Student: The surface this nanobody is to cover is a patch of strands and adjoining loops on a cadherin domain of human cadherin-related family member 2.

The target is: QNTAFSTSINETLPVGSVVFSVLAVDKDMGSAGMVVYSIEKVIPSTGDSEHLFRILANGSIVLNGSLSYNNKSAFYQLELKACDLGGMYHNTFTIQCSLPVFLSISVVDQPDLDPQF

The starting nanobody is: EVQLVESGGGVVQPGGSLRLSCAASGFTFSDYNMYWYRQAAGIERELIAAITNGGRPAYVDSVKGRFTISRDNSENTMYLQMNSLRAEDTGLYYCARSKAQGDSLIIPVGNVDSWGQGTLVTVSS

Computed backbone of the complex, before any changes:
């Protein structure tokens, strides 16, 4: 099943802002294991795109660098994964990871609609 | 008309338990992912738990291990079993329907198209 999410963000969005938030489905409710989120891949992979987004322990994806519709990219696709670390299942510690899901981020241009004087 | 009606709130001491219910009508309940949100005084609603249409739960860290979300599609009802309650769990608890469908292992937060009225939970000594 192809699962993809999308969102739009303004190119002037401040660094540190939350872009999108996710929550991993818990496969085993008998554990208190910690979920670890990761961004496995960013497309386009050129420039500093790999460091432009980071995902926090709570599933919030935050902007870690500036955006530019014209000078960087108008679109990004993030490959996301979540793993349940240290969960106890049938008296055995196991690590269980999601299949990747994809988030598409469109960068909205901020054109000057009026001439400056 | 989509209706979500929460019940089961009340006053409970720290360490106590409550079970919340959300009765759904006006739509095919079994097709939709569902959420529990809560709202403490002076802050925005926050997601605390989600459940897919197939019954797979998801939790934020602050409630994991203490709260259990479940659903009964034959009764069009979602539940939240809350154990080991703390003062910080005090708030208005909302049932919500997700715009997102399908049984994804990663669920978007804040993708709500319908809300219930809320049921108040107060945890105090």
């Amino acid at each position: 099943q192809n699962t993809a999410f999308s969102t739009s963000i303004n190119e002037t969005l401040p660094v540190g802002s939350v872009v999108f938030s996710v929550l991993a489905v818990d496969k085993d409710m008998g554990s208190a294991g910690m979920v670890v989120y990761s961004i496995e891949k960013v497309i386009p992979s050129t420039g500093d795109s790999e460091h432009l987004f980071r995902i926090l322990a709570n599933g919030s994806i935050v902007l870690n660098g500036s955006l530019s519709y014209n000078n960087k990219s108008a679109f990004y696709q993030l490959e996301l994964k979540a793993c349940d670390l240290g969960g106890m299942y049938h008296n055995t510690f196991t690590i269980q990871c999601s299949l990747p899901v994809f988030l598409s981020i469109s960068v909205v241009d901020q054109p000057d609609l009026d001439p400056q004087f | 008309e989509v209706q979500l009606v929460e019940s089961g709130g009340g006053v409970v001491q720290p360490g106590g338990s409550l079970r919340l219910s959300c009765a759904a009508s006006g739509f095919t309940f079994s097709d939709y992912n569902m959420y529990w949100y809560r709202q403490a005084a002076g802050i925005e609603r926050e997601l605390i738990a989600a459940i897919t249409n197939g019954g797979r739960p998801a939790y934020v860290d602050s409630v994991k291990g203490r709260f259990t979300i479940s659903r009964d599609n034959s009764e069009n009802t979602m539940y939240l079993q809350m154990n080991s309650l703390r003062a910080e769990d005090t708030g208005l608890y909302y049932c919500a329907r997700s715009k997102a469908q399908g049984d994804s292992l990663i669920i978007p937060v804040g993708n709500v198209d319908s809300w219930g009225q809320g049921t108040l939970v107060t945890v105090s000594s």

Tutor: The patch centres on the target's stretch from F20 to G30. Numbering is sequential along each chain, not by an antibody scheme. All structures and binding outcomes here are computed rather than measured.

Student: What does A58W do in the binder's CDR2?

Tutor: The starting design has no reliable placement on the target, so A58 has no clear partners. The mutant is probably a poorer predicted binder. Its placement is also uncertain, leaving no contacts to explain why, and A58 stays.

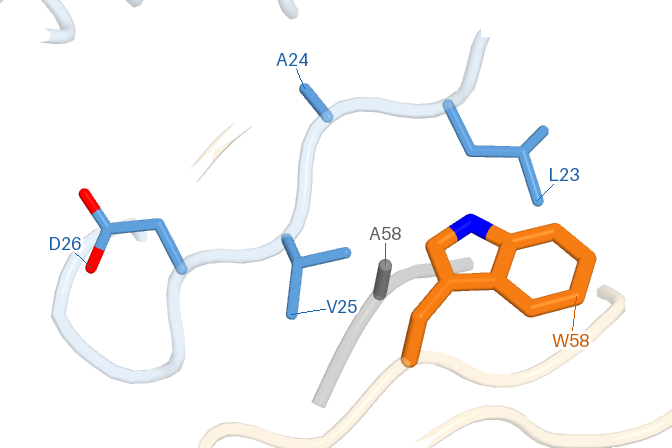
A58W near target L23, A24, V25 and D26, with the old side chain gray, the new one orange and target residues blue. The close-ups each come from a single predicted structure, whose polar contacts are dashed; the text counts only contacts that most of the models share.

Student: And L105G, in CDR3?

Tutor: L105 likewise has no dependable contacts. Computed binding goes up sharply, making this the best design so far. The binder now settles into place, with a backbone-to-backbone hydrogen bond between G105 and target V25. Losing the side chain may let the loop approach closely or bend as only glycine can.

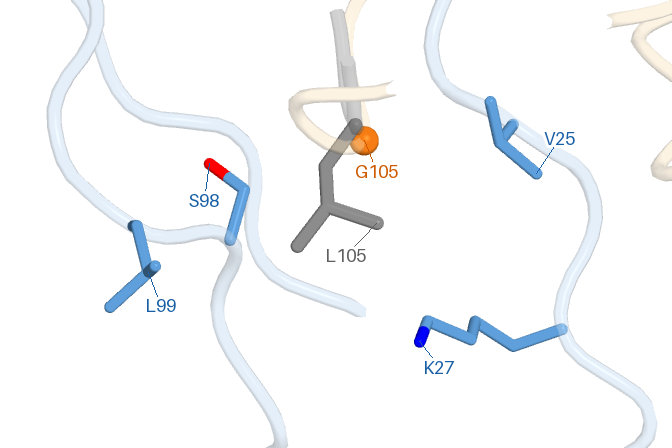
L105G with target V25, K27, S98 and L99.

Student: Keeping G105, what about I106L?

Tutor: I106 rests against target V22, K81, A82, S98 and V101. Computed binding hardly changes. Leucine trades S98 for target A24, Y37 and L80, suggesting that this largely hydrophobic pocket accepts either shape. I106 remains.

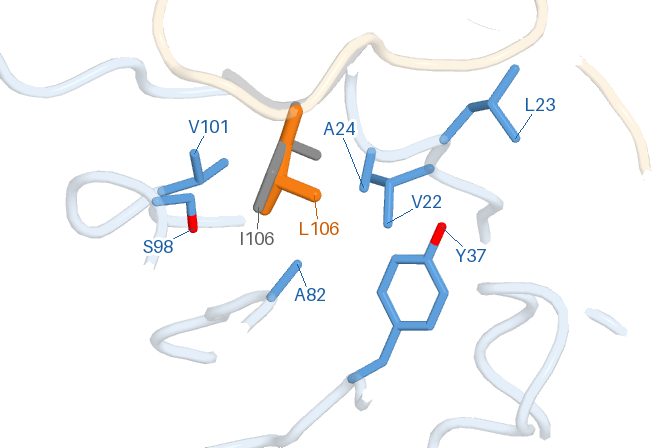
I106L among target V22, A24, Y37, A82, S98 and V101.

Student: How does P57Y fare in CDR2?

Tutor: P57 makes a backbone hydrogen bond with the backbone of target D26. The mutant is expected to be a weaker binder and is set aside. Tyrosine keeps that bond, adds one to the backbone of target K27, and lies against K27 and M29. These added contacts don't explain the decline.

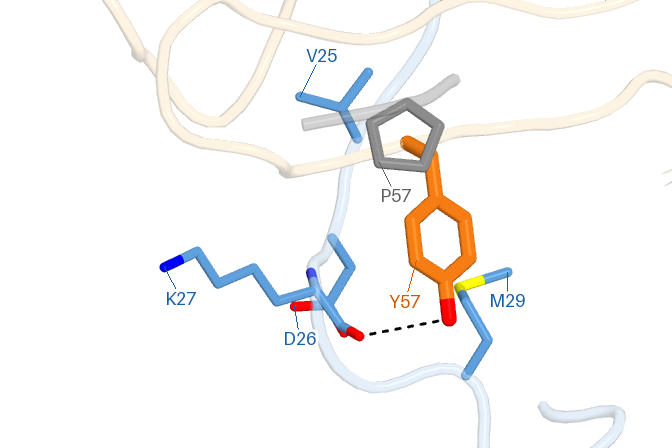
P57Y beside target V25, D26, K27 and M29.

Student: What happens with I107V?

Tutor: I107 pairs its backbone with target L23 and touches V25. The mutant is about as good a predicted binder, so I107 stays. Valine keeps the pairing while its side chain shifts to L23. The backbone bond may matter more here than one methyl group.

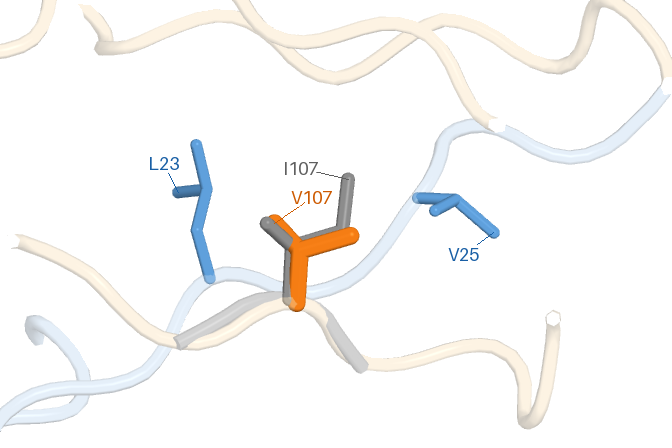
I107V with target L23 and V25.

Student: And P108A?

Tutor: P108 sits against the rings of target F5 and F20. Computed binding holds roughly level, and proline is retained. Alanine reaches both rings too, so a small nonpolar side chain seems sufficient.

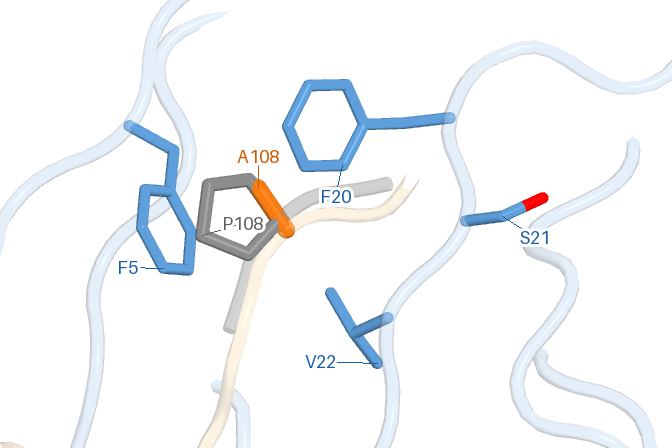
P108A near target F5, F20, S21 and V22.

Student: What about P108W, replacing the same proline beside those rings?

Tutor: That is predicted to diminish binding greatly. The binder no longer has a trustworthy placement. Tryptophan probably cannot fit where proline and alanine do without pushing the paired backbones apart.

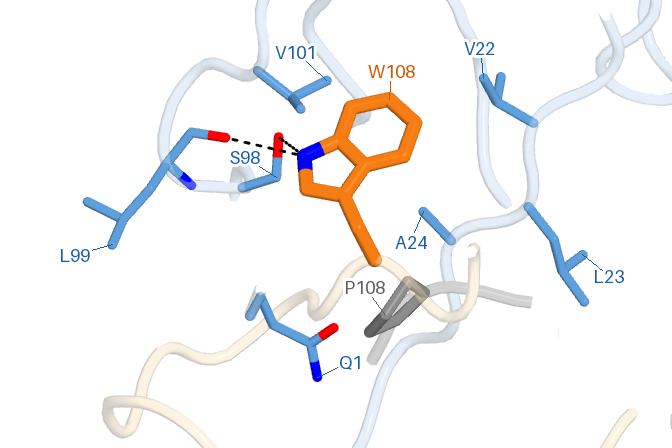
P108W, with the old binder overlaid on the new pose, near target V22, L23, A24, S98 and V101.

Student: And P108R at that spot?

Tutor: This mutant is a far poorer predicted binder, again with no convincing position on the target. Arginine is long and charged, which likely suits a snug aromatic patch badly. Size is the simplest explanation covering all the variants here, and P108 stays.

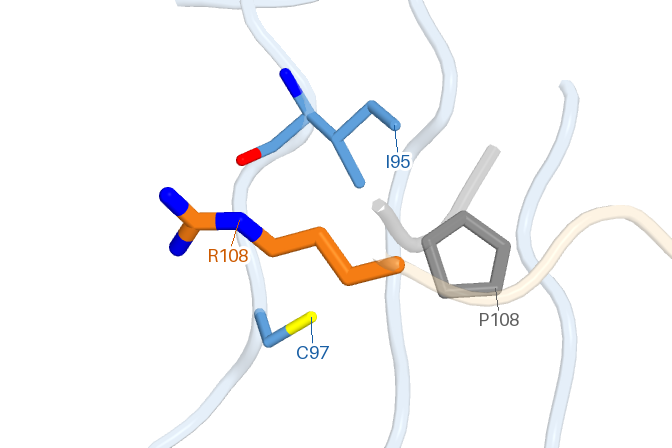
P108R, with the old binder overlaid on the new pose, near target I95 and C97.

Student: What does P57R do?

Tutor: The proline's contact is still its backbone bond to target D26. Computed binding goes down slightly, so the mutation is dropped. Arginine preserves the bond and adds a salt bridge to D26, while binder R56 gains one to target D28. The contacts give no clear reason for the dip.

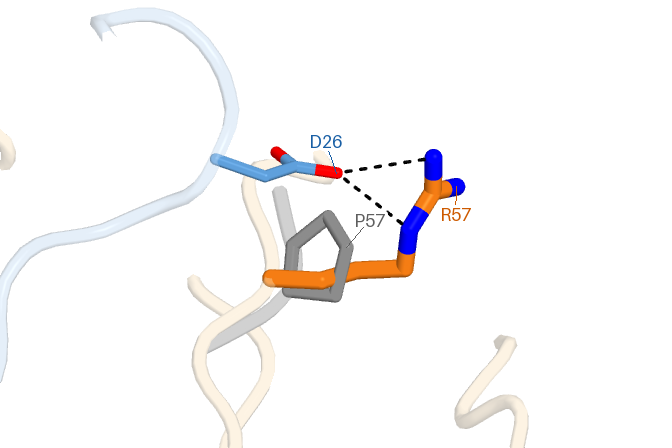
P57R beside target D26.

Student: How about D103I in CDR3?

Tutor: D103 only grazes target V25. The mutant is expected to be a much weaker binder, and its placement becomes uncertain. So slight a contact cannot account for that. Perhaps aspartate supports the loop's shape in a way a branched hydrophobic residue cannot. D103 is kept.

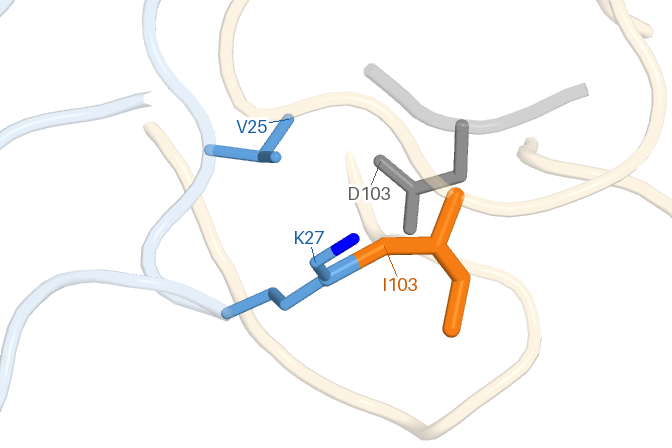
D103I near target V25 and K27.

Student: What comes of P57Y+A58G+I106L?

Tutor: Beforehand, P57 bonds to target D26, A58 leans on target L23 and V25, and I106 occupies the pocket around target V22 and V101. The combination is predicted to boost binding and becomes the best design so far. Y57 keeps the backbone bond and meets target K27, G58 merely brushes target L23 to V25, and L106 reaches target A24, Y37 and L80. Binder R56 also touches D26 and no longer sits near the like charge of K27.

Alone, P57Y lowers computed binding and I106L is neutral, so glycine may give them room to settle. But no mutant isolates A58G, and the credit belongs to the set.

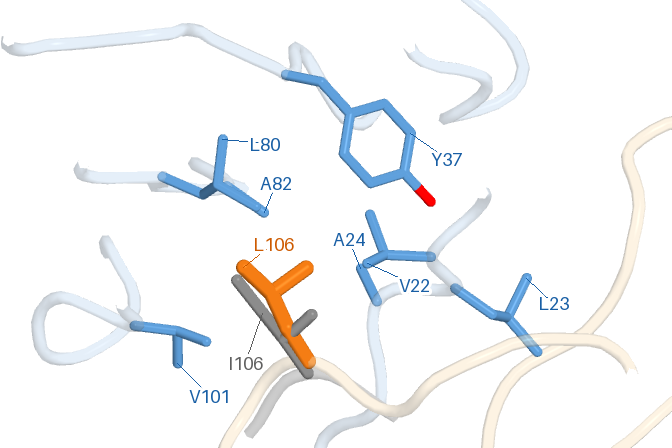
I106L, one of the combined mutations, among target V22, A24, Y37, L80, A82 and V101.

Student: With those carried forward, what does I107V do now?

Tutor: Here I107 pairs with the backbone of target L23 and touches both L23 and V25. Computed binding goes up, and valine joins the best design so far. It keeps the same contacts, while binder L106 loses target K81, so the contacts leave the gain unexplained. Since this mutation is neutral in the earlier setting, the smaller side chain may suit its altered neighbours.

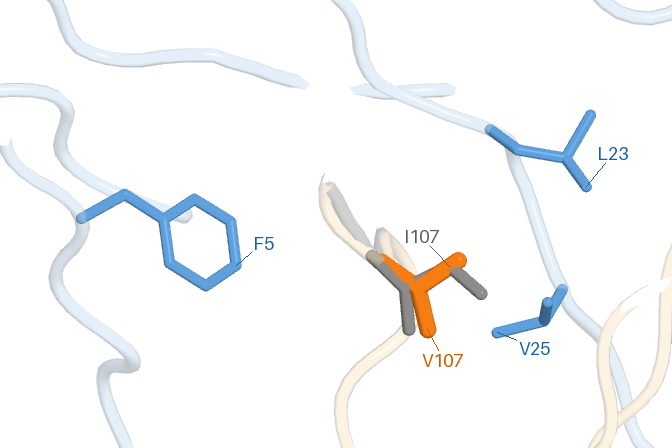
I107V with target F5, L23 and V25.

Student: And Y57T on that design?

Tutor: Y57 hydrogen-bonds to the backbones of target D26 and K27 and lies along K27. The mutant is expected to bind about equally well, so Y57 stays. Threonine retains only the D26 bond, and binder R56 loses its salt bridge to D26. However, binder R56, Y59 and K64 pick up target K27, M29 and G33 respectively, which may compensate.

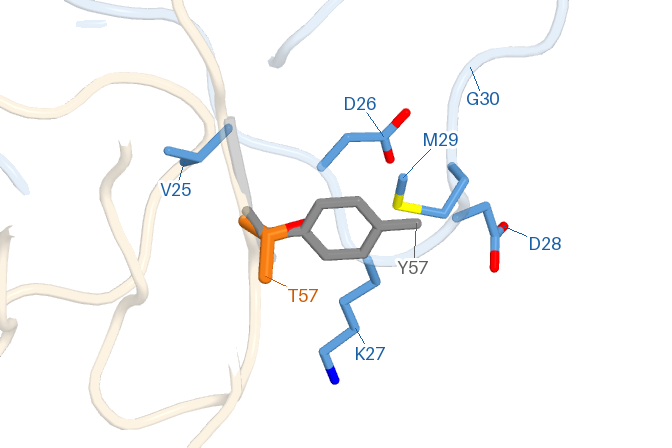
Y57T beside the target loop from V25 to G30.

Student: What about G54R+Y57P+V107I?

Tutor: G54 just skims target K27, Y57 holds target D26 and K27, and V107 lies on target L23 and V25. Computed binding goes down steeply. R54 finds no lasting partner, though P57 and I107 keep their backbone bonds. Binder R56 loses its D26 salt bridge and ends up near positively charged K27, and binder L106 loses target V22. Charge repulsion may contribute, as may undoing earlier mutations, but no single change can be blamed.

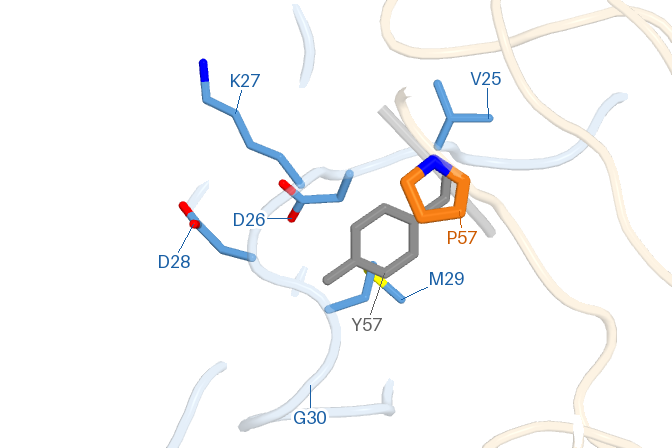
Y57P, one of the combined mutations, beside target V25 to G30.

Student: Which design is best overall?

Tutor: The one carrying P57Y+A58G+L105G+I106L+I107V. It is a far better predicted binder than the start, with moderate confidence in its modelled interface.

Its sequence is: EVQLVESGGGVVQPGGSLRLSCAASGFTFSDYNMYWYRQAAGIERELIAAITNGGRYGYVDSVKGRFTISRDNSENTMYLQMNSLRAEDTGLYYCARSKAQGDSGLVPVGNVDSWGQGTLVTVSS

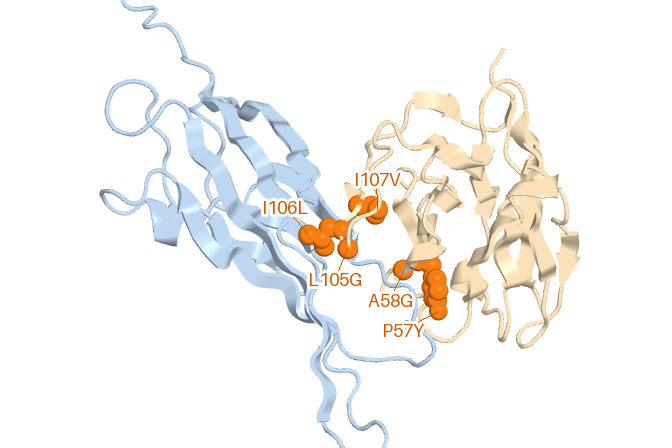
The whole final complex, with the target pale blue, the binder pale orange and side chains that differ from the start as orange spheres.

Student: So what does this target want from a binder?

Tutor: The predictions favor a CDR3 that runs alongside the target's strand, with binder G105, V107 and V109 bonding backbone to backbone with target V25, L23 and S21. They favor glycine at 105, leucine or isoleucine at 106 for the hydrophobic pocket, valine at 107 in the final setting, and proline or alanine at 108 against target F5 and F20. The binder's framework L47 also covers target L23.

In CDR2, R56 pairs with the charge of target D26, and position 57 bonds to its backbone, with tyrosine or threonine serving alongside G58. The predictions argue against bulk at 105 or 108, isoleucine in place of D103, and tyrosine or arginine at 57 without accompanying changes. Extra contacts alone are a poor guide, so judge each mutation together with its neighbours.